Client: Which surface of the target does this nanobody cover? The target is a bacterial polymerase nucleotidyl transferase domain-containing protein.

Target sequence: MSSVLQRRKAQQAELIALGRQFAERAKAALGAVTVWVYGSVARGDFNVWSDVDVLLVAARLPEDPLERFRLLIHLAPPGVEPKGYTEAEFRRFLQQRKAQVLAMLRPRILLVDDLHLEAQLSKAMDARP

Starting nanobody: EVQLQESGGGLVQAGGSLRLSCAASGRTSSTWIMGWFRQAPGKEREFVAEILWSIGSTYYADSVKGRFTISRDNAKNTVYLQMNSLKPEDTAVYYCAARDIFGSSYQYWGQGTQVTVSS

Predicted complex (target, then binder):
Amino acid sequence: MSSVLQRRKAQQAELIALGRQFAERAKAALGAVTVWVYGSVARGDFNVWSDVDVLLVAARLPEDPLERFRLLIHLAPPGVEPKGYTEAEFRRFLQQRKAQVLAMLRPRILLVDDLHLEAQLSKAMDARP
Amino acid sequence: EVQLQESGGGLVQAGGSLRLSCAASGRTSSTWIMGWFRQAPGKEREFVAEILWSIGSTYYADSVKGRFTISRDNAKNTVYLQMNSLKPEDTAVYYCAARDIFGSSYQYWGQGTQVTVSS
């Protein structure tokens, strides 16, 4: 019992470490960023084949979707599936209370928060209609 | 303004190797992508490889994967293209190019260096 739970925690930690590697590469390339892990790794229901879903927010990203994707692929170590928004885009999503974004980040694991977005996200999560 | 100068082109037999260099001068940036393109006679210019300067991440066209390696020397502001297992189909003028990571296209180009692979 204890050793099975310990192995699951160790597996999750390895996957989170890939997300931290992405966050370090993103900081090196883009400067100030906020990065979360979400999806199955954050929920704890991952399997051996699961990608690590990461959300990146940065002050600037390419406006063109293909160039943005190409930059994110440069930053992603193998096994990391990145999604990226600019700070302006993300703050707009929170102001609009975009349900898809809020649901995606419930639950989430914060890796770095240079842009100070975690508190605003938590507030948006807690607000009631 | 960035100026790019290629060197290292020449004539080489099939199966051989060649190393191209591209020195960047003028404005340099850590938010930079540098790459190589090539253009064979009668064909459109095609992407070969690129490197993200800040972290050294590389990306290759499928036609050159496993044979070509792009690399950089930060101290010299220079990008290299190591070309191994060369084929006659690799014959082209090779261009060094550069762009900002936030840009949509390569904005700065070298004048090109000829690579000729004989059978």
């Amino acid at each position: 019992m204890s050793s099975v739970l310990q192995r699951r925690k160790a597996q999750q930690a390895e996957l989170i470490a890939l997300g931290r590697q992405f966050a370090e590469r993103a900081k090196a390339a883009l400067g100030a960023v906020t990065v979360w892990v979400y999806g199955s790794v954050a929920r704890g229901d991952f399997n051996v084949w699961s990608d690590v879903d990461v959300l990146l927010v940065a002050a600037r990203l390419p406006e063109d979707p293909l160039e943005r994707f190409r930059l994110l692929i440069h930053l992603a170590p193998p096994g990391v599936e990145p999604k990226g928004y600019t700070e302006a885009e993300f703050r707009r999503f929170l102001q609009q209370r975009k349900a898809q974004v809020l649901a995606m980040l419930r639950p989430r694991i914060l890796l770095v928060d240079d842009l100070h977005l975690e508190a605003q996200l938590s507030k948006a999560m807690d607000a009631r209609p | 303004e960035v100026q790019l100068q290629e060197s290292g082109g020449g004539l080489v037999q099939a199966g051989g190797s060649l190393r191209l260099s591209c020195a960047a001068s003028g404005r340099t940036s850590s938010t930079w992508i540098m790459g190589w393109f090539r253009q064979a006679p009668g064909k459109e210019r095609e992407f070969v490889a690129e490197i993200l300067w800040s972290i050294g991440s590389t990306y290759y066209a499928d036609s050159v994967k496993g044979r070509f390696t792009i690399s950089r020397d930060n101290a010299k502001n220079t990008v290299y293209l190591q070309m191994n297992s060369l084929k006659p189909e690799d014959t082209a003028v090779y261009y060094c190019a550069a762009r900002d990571i936030f840009g949509s296209s390569y904005q700065y180009w070298g004048q090109g260096t000829q690579v000729t692979v004989s059978s």

Consultant: A mostly helical patch. Target R25, A28, A29 and L30 form one stretch, and E67, R70, L71, H74 and L75 another, beside a loop carrying R60, L61 and P62. Numbering is sequential along each chain, with no antibody scheme. All structures and changes in binding here are computed, and none is confirmed by measurement.

Client: Each mutant builds on the best design so far, the parent. What does E50D+S54M+S57H do in the binder's CDR2?

Consultant: It scores far below the parent, with no reliable bound structure. In the parent, E50 forms a salt bridge with target R70, and both E50 and S57 hydrogen-bond to target H74. Shortening the acid and enlarging both serines may disrupt that arrangement, though no single edit can be blamed.

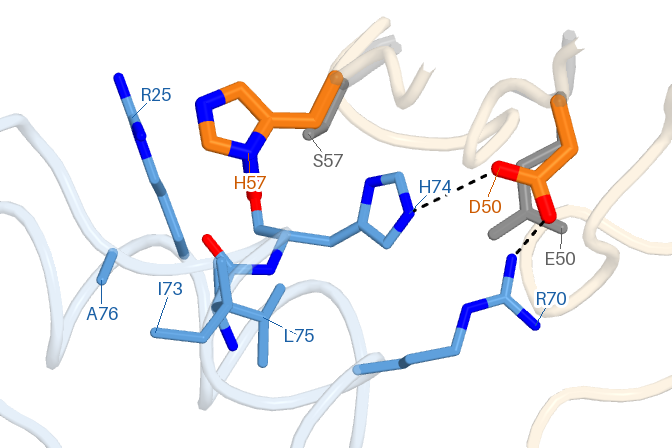
S57H and E50D near target R70 and H74, with old side chains gray, new ones orange and target residues blue. Dashes in these pictures mark polar contacts in a single prediction; only those that persist from model to model count as bonds in the text.

Client: And E50D+T58N+R99H?

Consultant: Predicted affinity falls. D50 still bonds to target H74 but loses R70, while H99 in CDR3 gives up the salt bridge to target E67. Position 58 stays marginal. New contacts from binder I101 and S105 apparently cannot replace the two charge pairs.

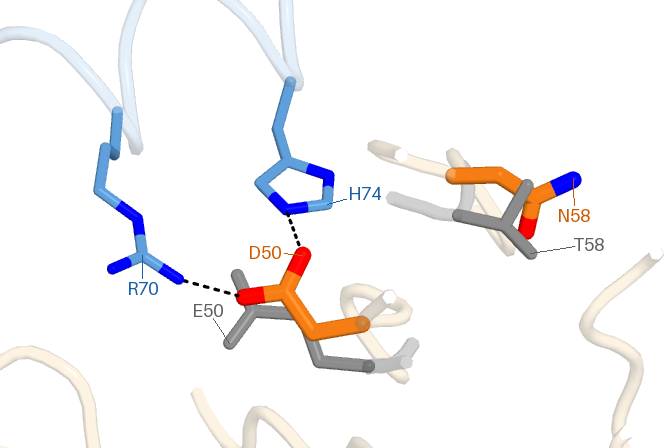
E50D and T58N with target R70 and H74.

Client: What about E50T+L52Q+I55L?

Consultant: It is expected to hurt badly, and its placement is uncertain. The edits remove the acid facing target R70, make the leucine against H74 polar, and reshape the side chain resting on R25 and L75. Any of these could matter.

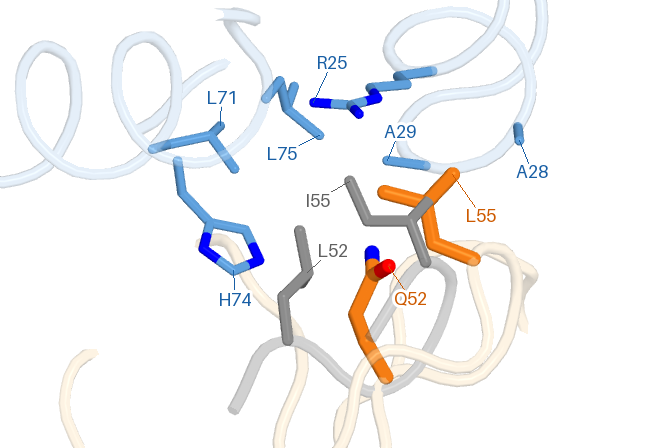
I55L and L52Q with target R25, H74 and L75.

Client: S54A alone?

Consultant: It is predicted to be harmless, with no clear gain, so the parent stays. Serine only grazes target A28 and A29, whereas alanine settles against A29.

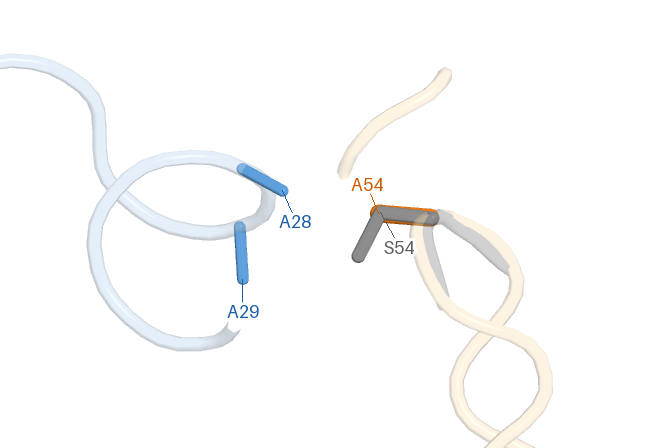
S54A with target A28 and A29.

Client: How does I33Y+G103S fare?

Consultant: It scores level with the parent and is not kept. In CDR1, I33 has no lasting target contact, while tyrosine reaches target H74. Position 103 merely brushes target E67 either way.

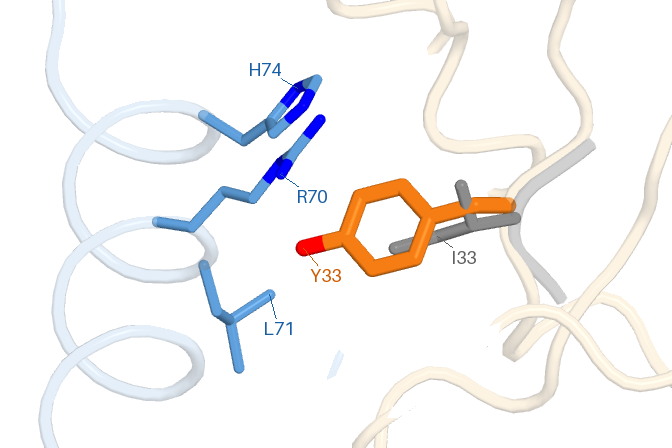
I33Y with target R70, L71 and H74.

Client: And Y59F, in CDR2?

Consultant: Predicted affinity hardly moves. Y59 lies against target R70, and F59 only skims H74, which suggests that the hydroxyl and the R70 contact are dispensable here.

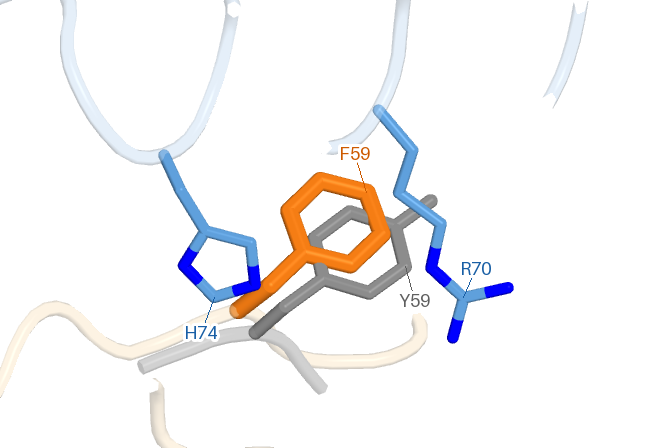
Y59F with target R70 and H74.

Client: What happens with L52H+S57D?

Consultant: The mutant is far inferior by the score, with no dependable binding geometry. Both parent residues meet target H74, leucine through nonpolar contact and serine through hydrogen bonds to its side chain and backbone. Aspartate cannot donate a hydrogen bond as serine does, which may contribute.

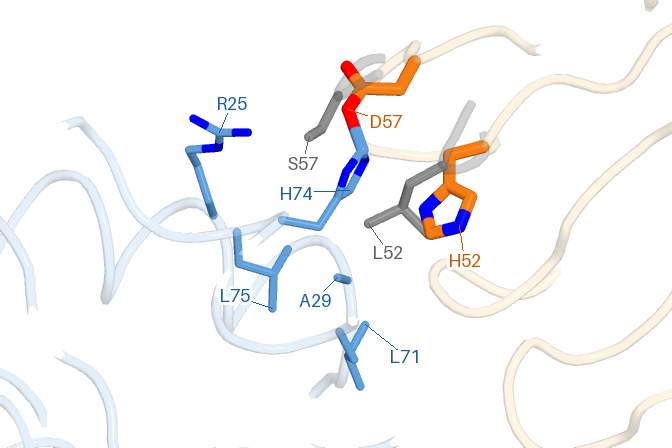
S57D and L52H with target L71, H74 and L75.

Client: T31Q, in CDR1?

Consultant: It is predicted to be helpful and becomes the parent. Threonine scarcely reaches target A29, but the longer glutamine hydrogen-bonds to its backbone. Alanine has no polar side chain, yet its backbone offers a partner, and that bond probably explains the gain.

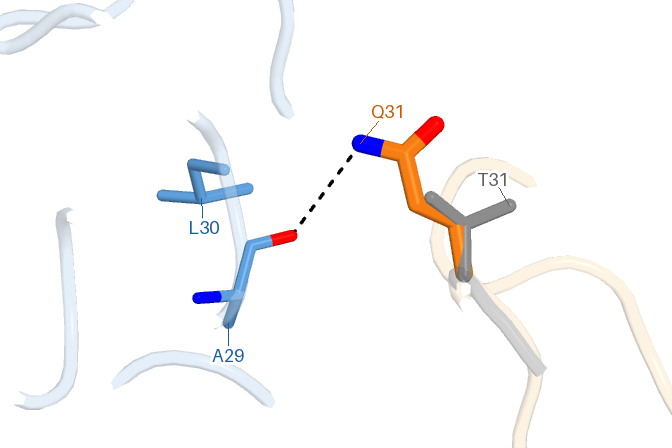
T31Q with target A29 and L30.

Client: What about Y106F, in CDR3?

Consultant: It scores about the same, so the parent stands. Neither ring makes a steady contact with the target.

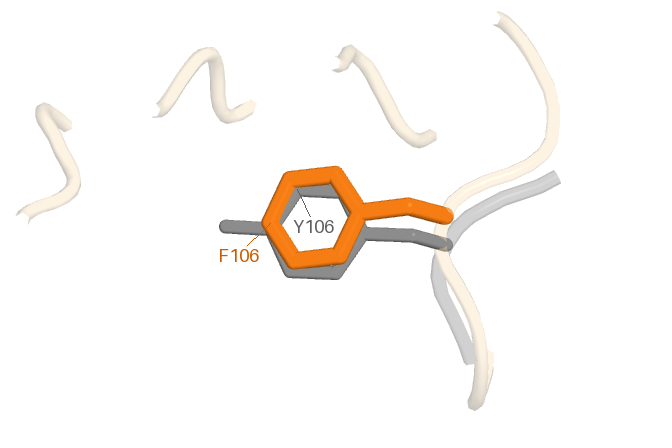
Y106F, with no target residue near enough to draw.

Client: And S54Y?

Consultant: Predicted affinity falls sharply, and the complex cannot be modelled with confidence. Serine sits at the edge of target A28 and A29. Since alanine is tolerated, the likely problem is too little room for a ring.

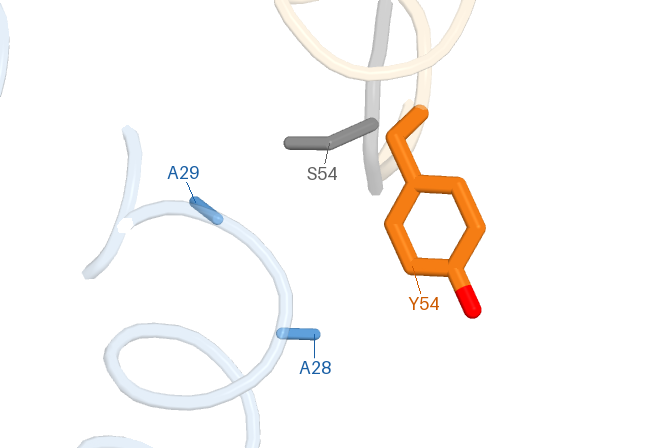
S54Y with target A28 and A29.

Client: How about R99S+G103S?

Consultant: That is expected to hurt. S99 loses the salt bridge to target E67, S103 stays peripheral, and binder I101 gains contact with target L71. G103S appears in an earlier neutral mutant, so the lost bridge is the likelier cause, even though R99 sits near the like charge of target R70.

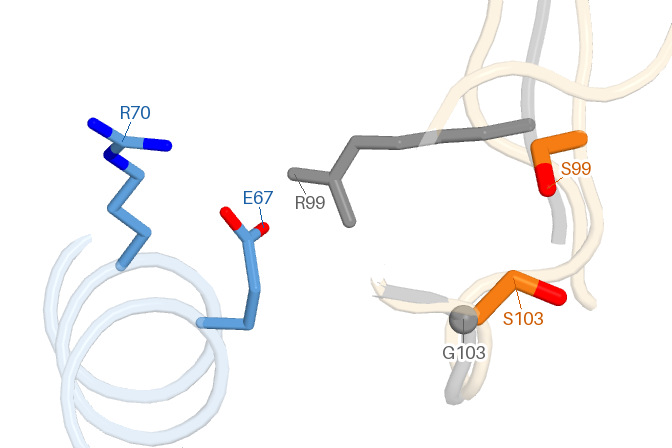
R99S and G103S with target E67 and R70.

Client: R99H+F102Q?

Consultant: It scores far below the parent, without a trustworthy complex. Besides replacing the partner of target E67, it removes the CDR3 ring that rests on target L30, R60 and L61. Polar glutamine plausibly suits that largely nonpolar contact poorly.

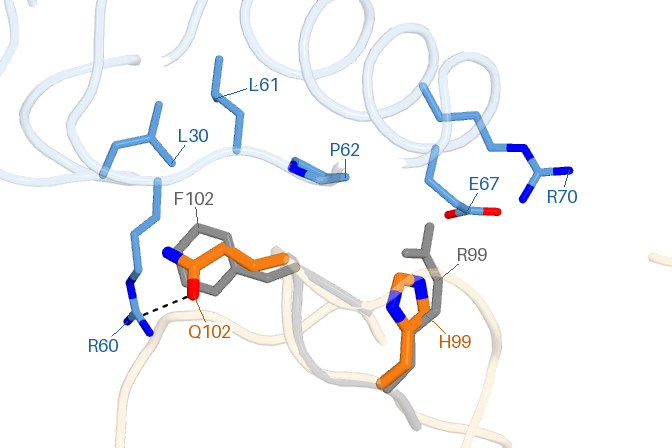
F102Q and R99H with target L30, R60, L61 and E67.

Client: And S54E+R99V+F102L?

Consultant: It is predicted to be very harmful, again with no settled placement. It puts an acid beside target A28 and A29, removes the charge facing E67 and shrinks F102. Whether leucine alone could replace the ring remains open.

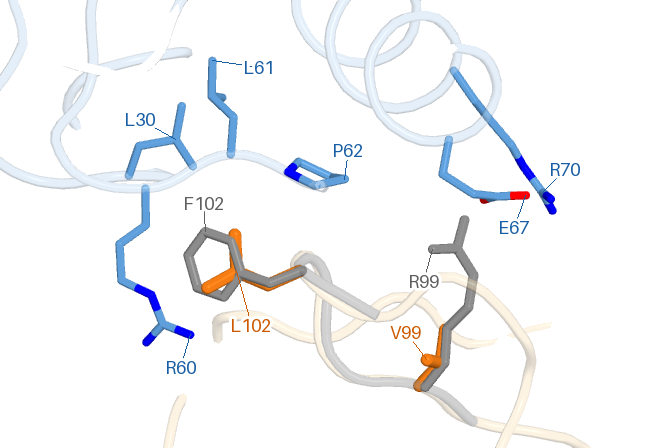
F102L and R99V with target L30, R60, L61 and E67.

Client: What does I33Y+S54A give?

Consultant: It scores above the parent and is carried forward alongside Q31. Y33 gains contact with target H74 and A54 with target A29, although a hydrogen bond from binder S57's backbone to H74 is lost. Each edit appears earlier in a neutral mutant. Small gains may add up, or may depend on Q31.

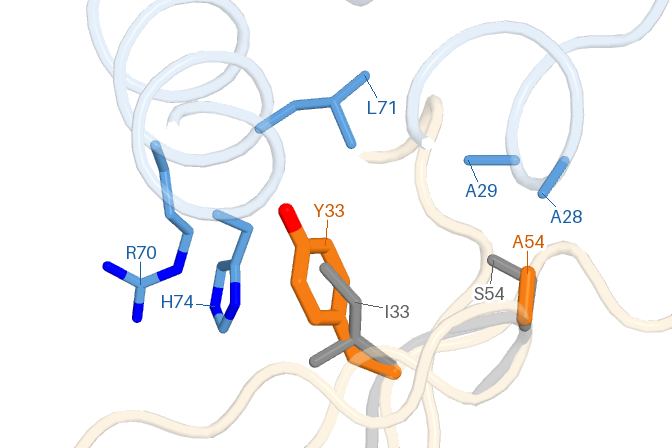
S54A and I33Y with target A29, R70 and H74.

Client: And Q31T+F102Y?

Consultant: Predicted affinity drops. T31 loses the bond to target A29's backbone, and binder L52 loses its contact with target L71. Y102 keeps the same neighbors as phenylalanine. Undoing the helpful glutamine is the simplest explanation, though the added hydroxyl may also cost something.

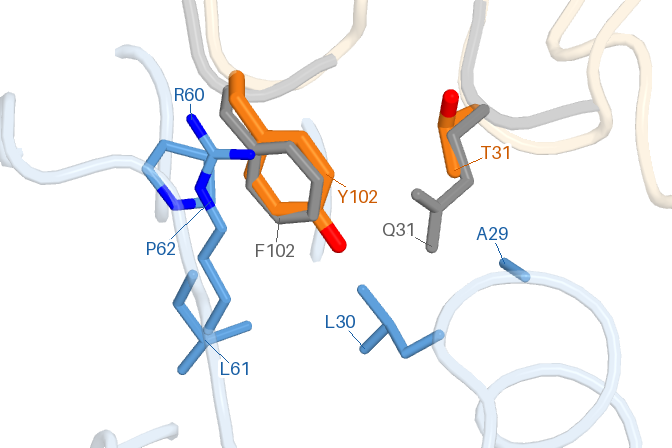
F102Y and Q31T with target A29, L30, R60 and L61.

Client: What about E50Y+L52V?

Consultant: It is inferior by the score. Y50 still bonds to target H74 and lies against it, but cannot form the R70 salt bridge. The shorter V52 keeps H74 and loses target L71. Binder Y33 also leaves H74, and S57 loses its bond to that residue's backbone, so the whole cluster seems disturbed.

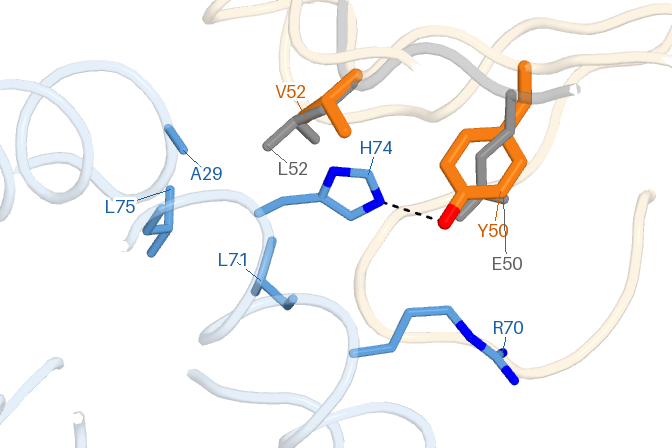
E50Y and L52V with target R70, L71 and H74.

Client: A54R+S57P+G103L?

Consultant: It is expected to hurt greatly, and no convincing bound arrangement emerges. Arginine is bulky for the space by target A29, proline lacks the hydroxyl that bonds to H74, and leucine adds bulk near E67. Their effects cannot be separated.

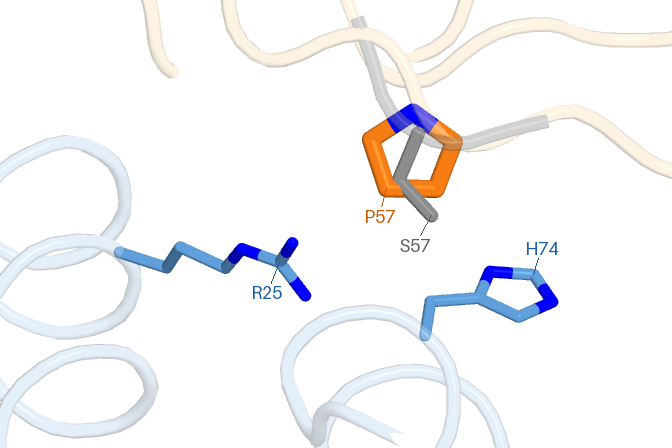
S57P with target R25 and H74.

Client: And R99K+D100S+Y106F?

Consultant: Predicted affinity rises, and this becomes the parent. K99 keeps the salt bridge to target E67 and remains near R70. S100, like the aspartate, has no stable target contact, and F106 just brushes R70. Binder Y33 now also meets target R70, and F102 reaches P62. CDR3 may sit better, but no edit can take the credit, and Y106F alone is neutral on an earlier parent.

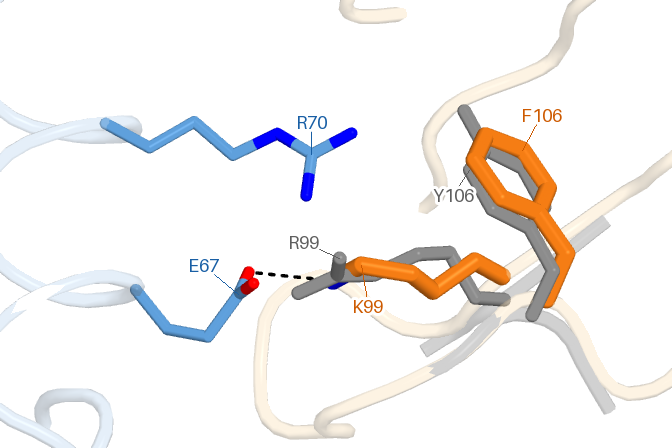
R99K and Y106F with target E67 and R70.

Client: Which design is best overall?

Consultant: That last mutant, which carries T31Q+I33Y+S54A+R99K+D100S+Y106F relative to the start. It scores far above the starting nanobody, and its interface is predicted with confidence.

Final nanobody: EVQLQESGGGLVQAGGSLRLSCAASGRTSSQWYMGWFRQAPGKEREFVAEILWAIGSTYYADSVKGRFTISRDNAKNTVYLQMNSLKPEDTAVYYCAAKSIFGSSFQYWGQGTQVTVSS

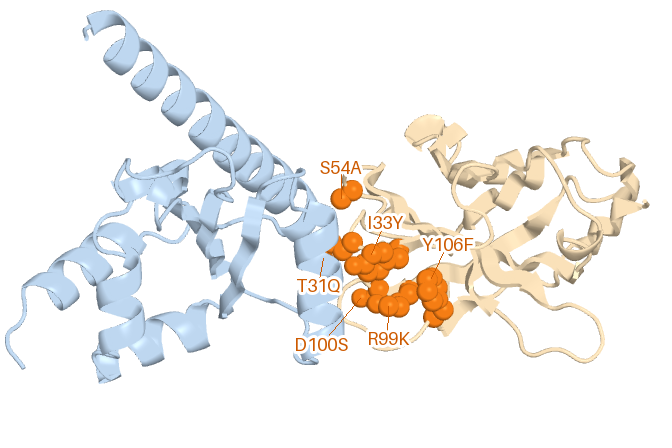
The whole final complex, with the target pale blue, the binder pale orange and the side chains that differ from the start as orange spheres.

Client: So what does this target want from a binder?

Consultant: The predictions favor surrounding target H74 with binder Y33, E50, L52 and S57, combining close nonpolar contact with hydrogen bonds. They favor a charged partner for each of target R70 and E67: glutamate at binder position 50, and lysine or arginine at 99.

Around target A29, they favor glutamine at 31 to reach the backbone and a small residue such as alanine at 54. The best design also keeps I55 against target R25 and L75, and F102 against target R60, L61 and P62. The hydroxyls of binder Y59 and Y106 seem to matter little.

They disfavor bulk at 54, losing either salt bridge, and replacing L52, S57 or F102. Only the warning about 54 rests on a single edit, while the others are inferred from mutants with several.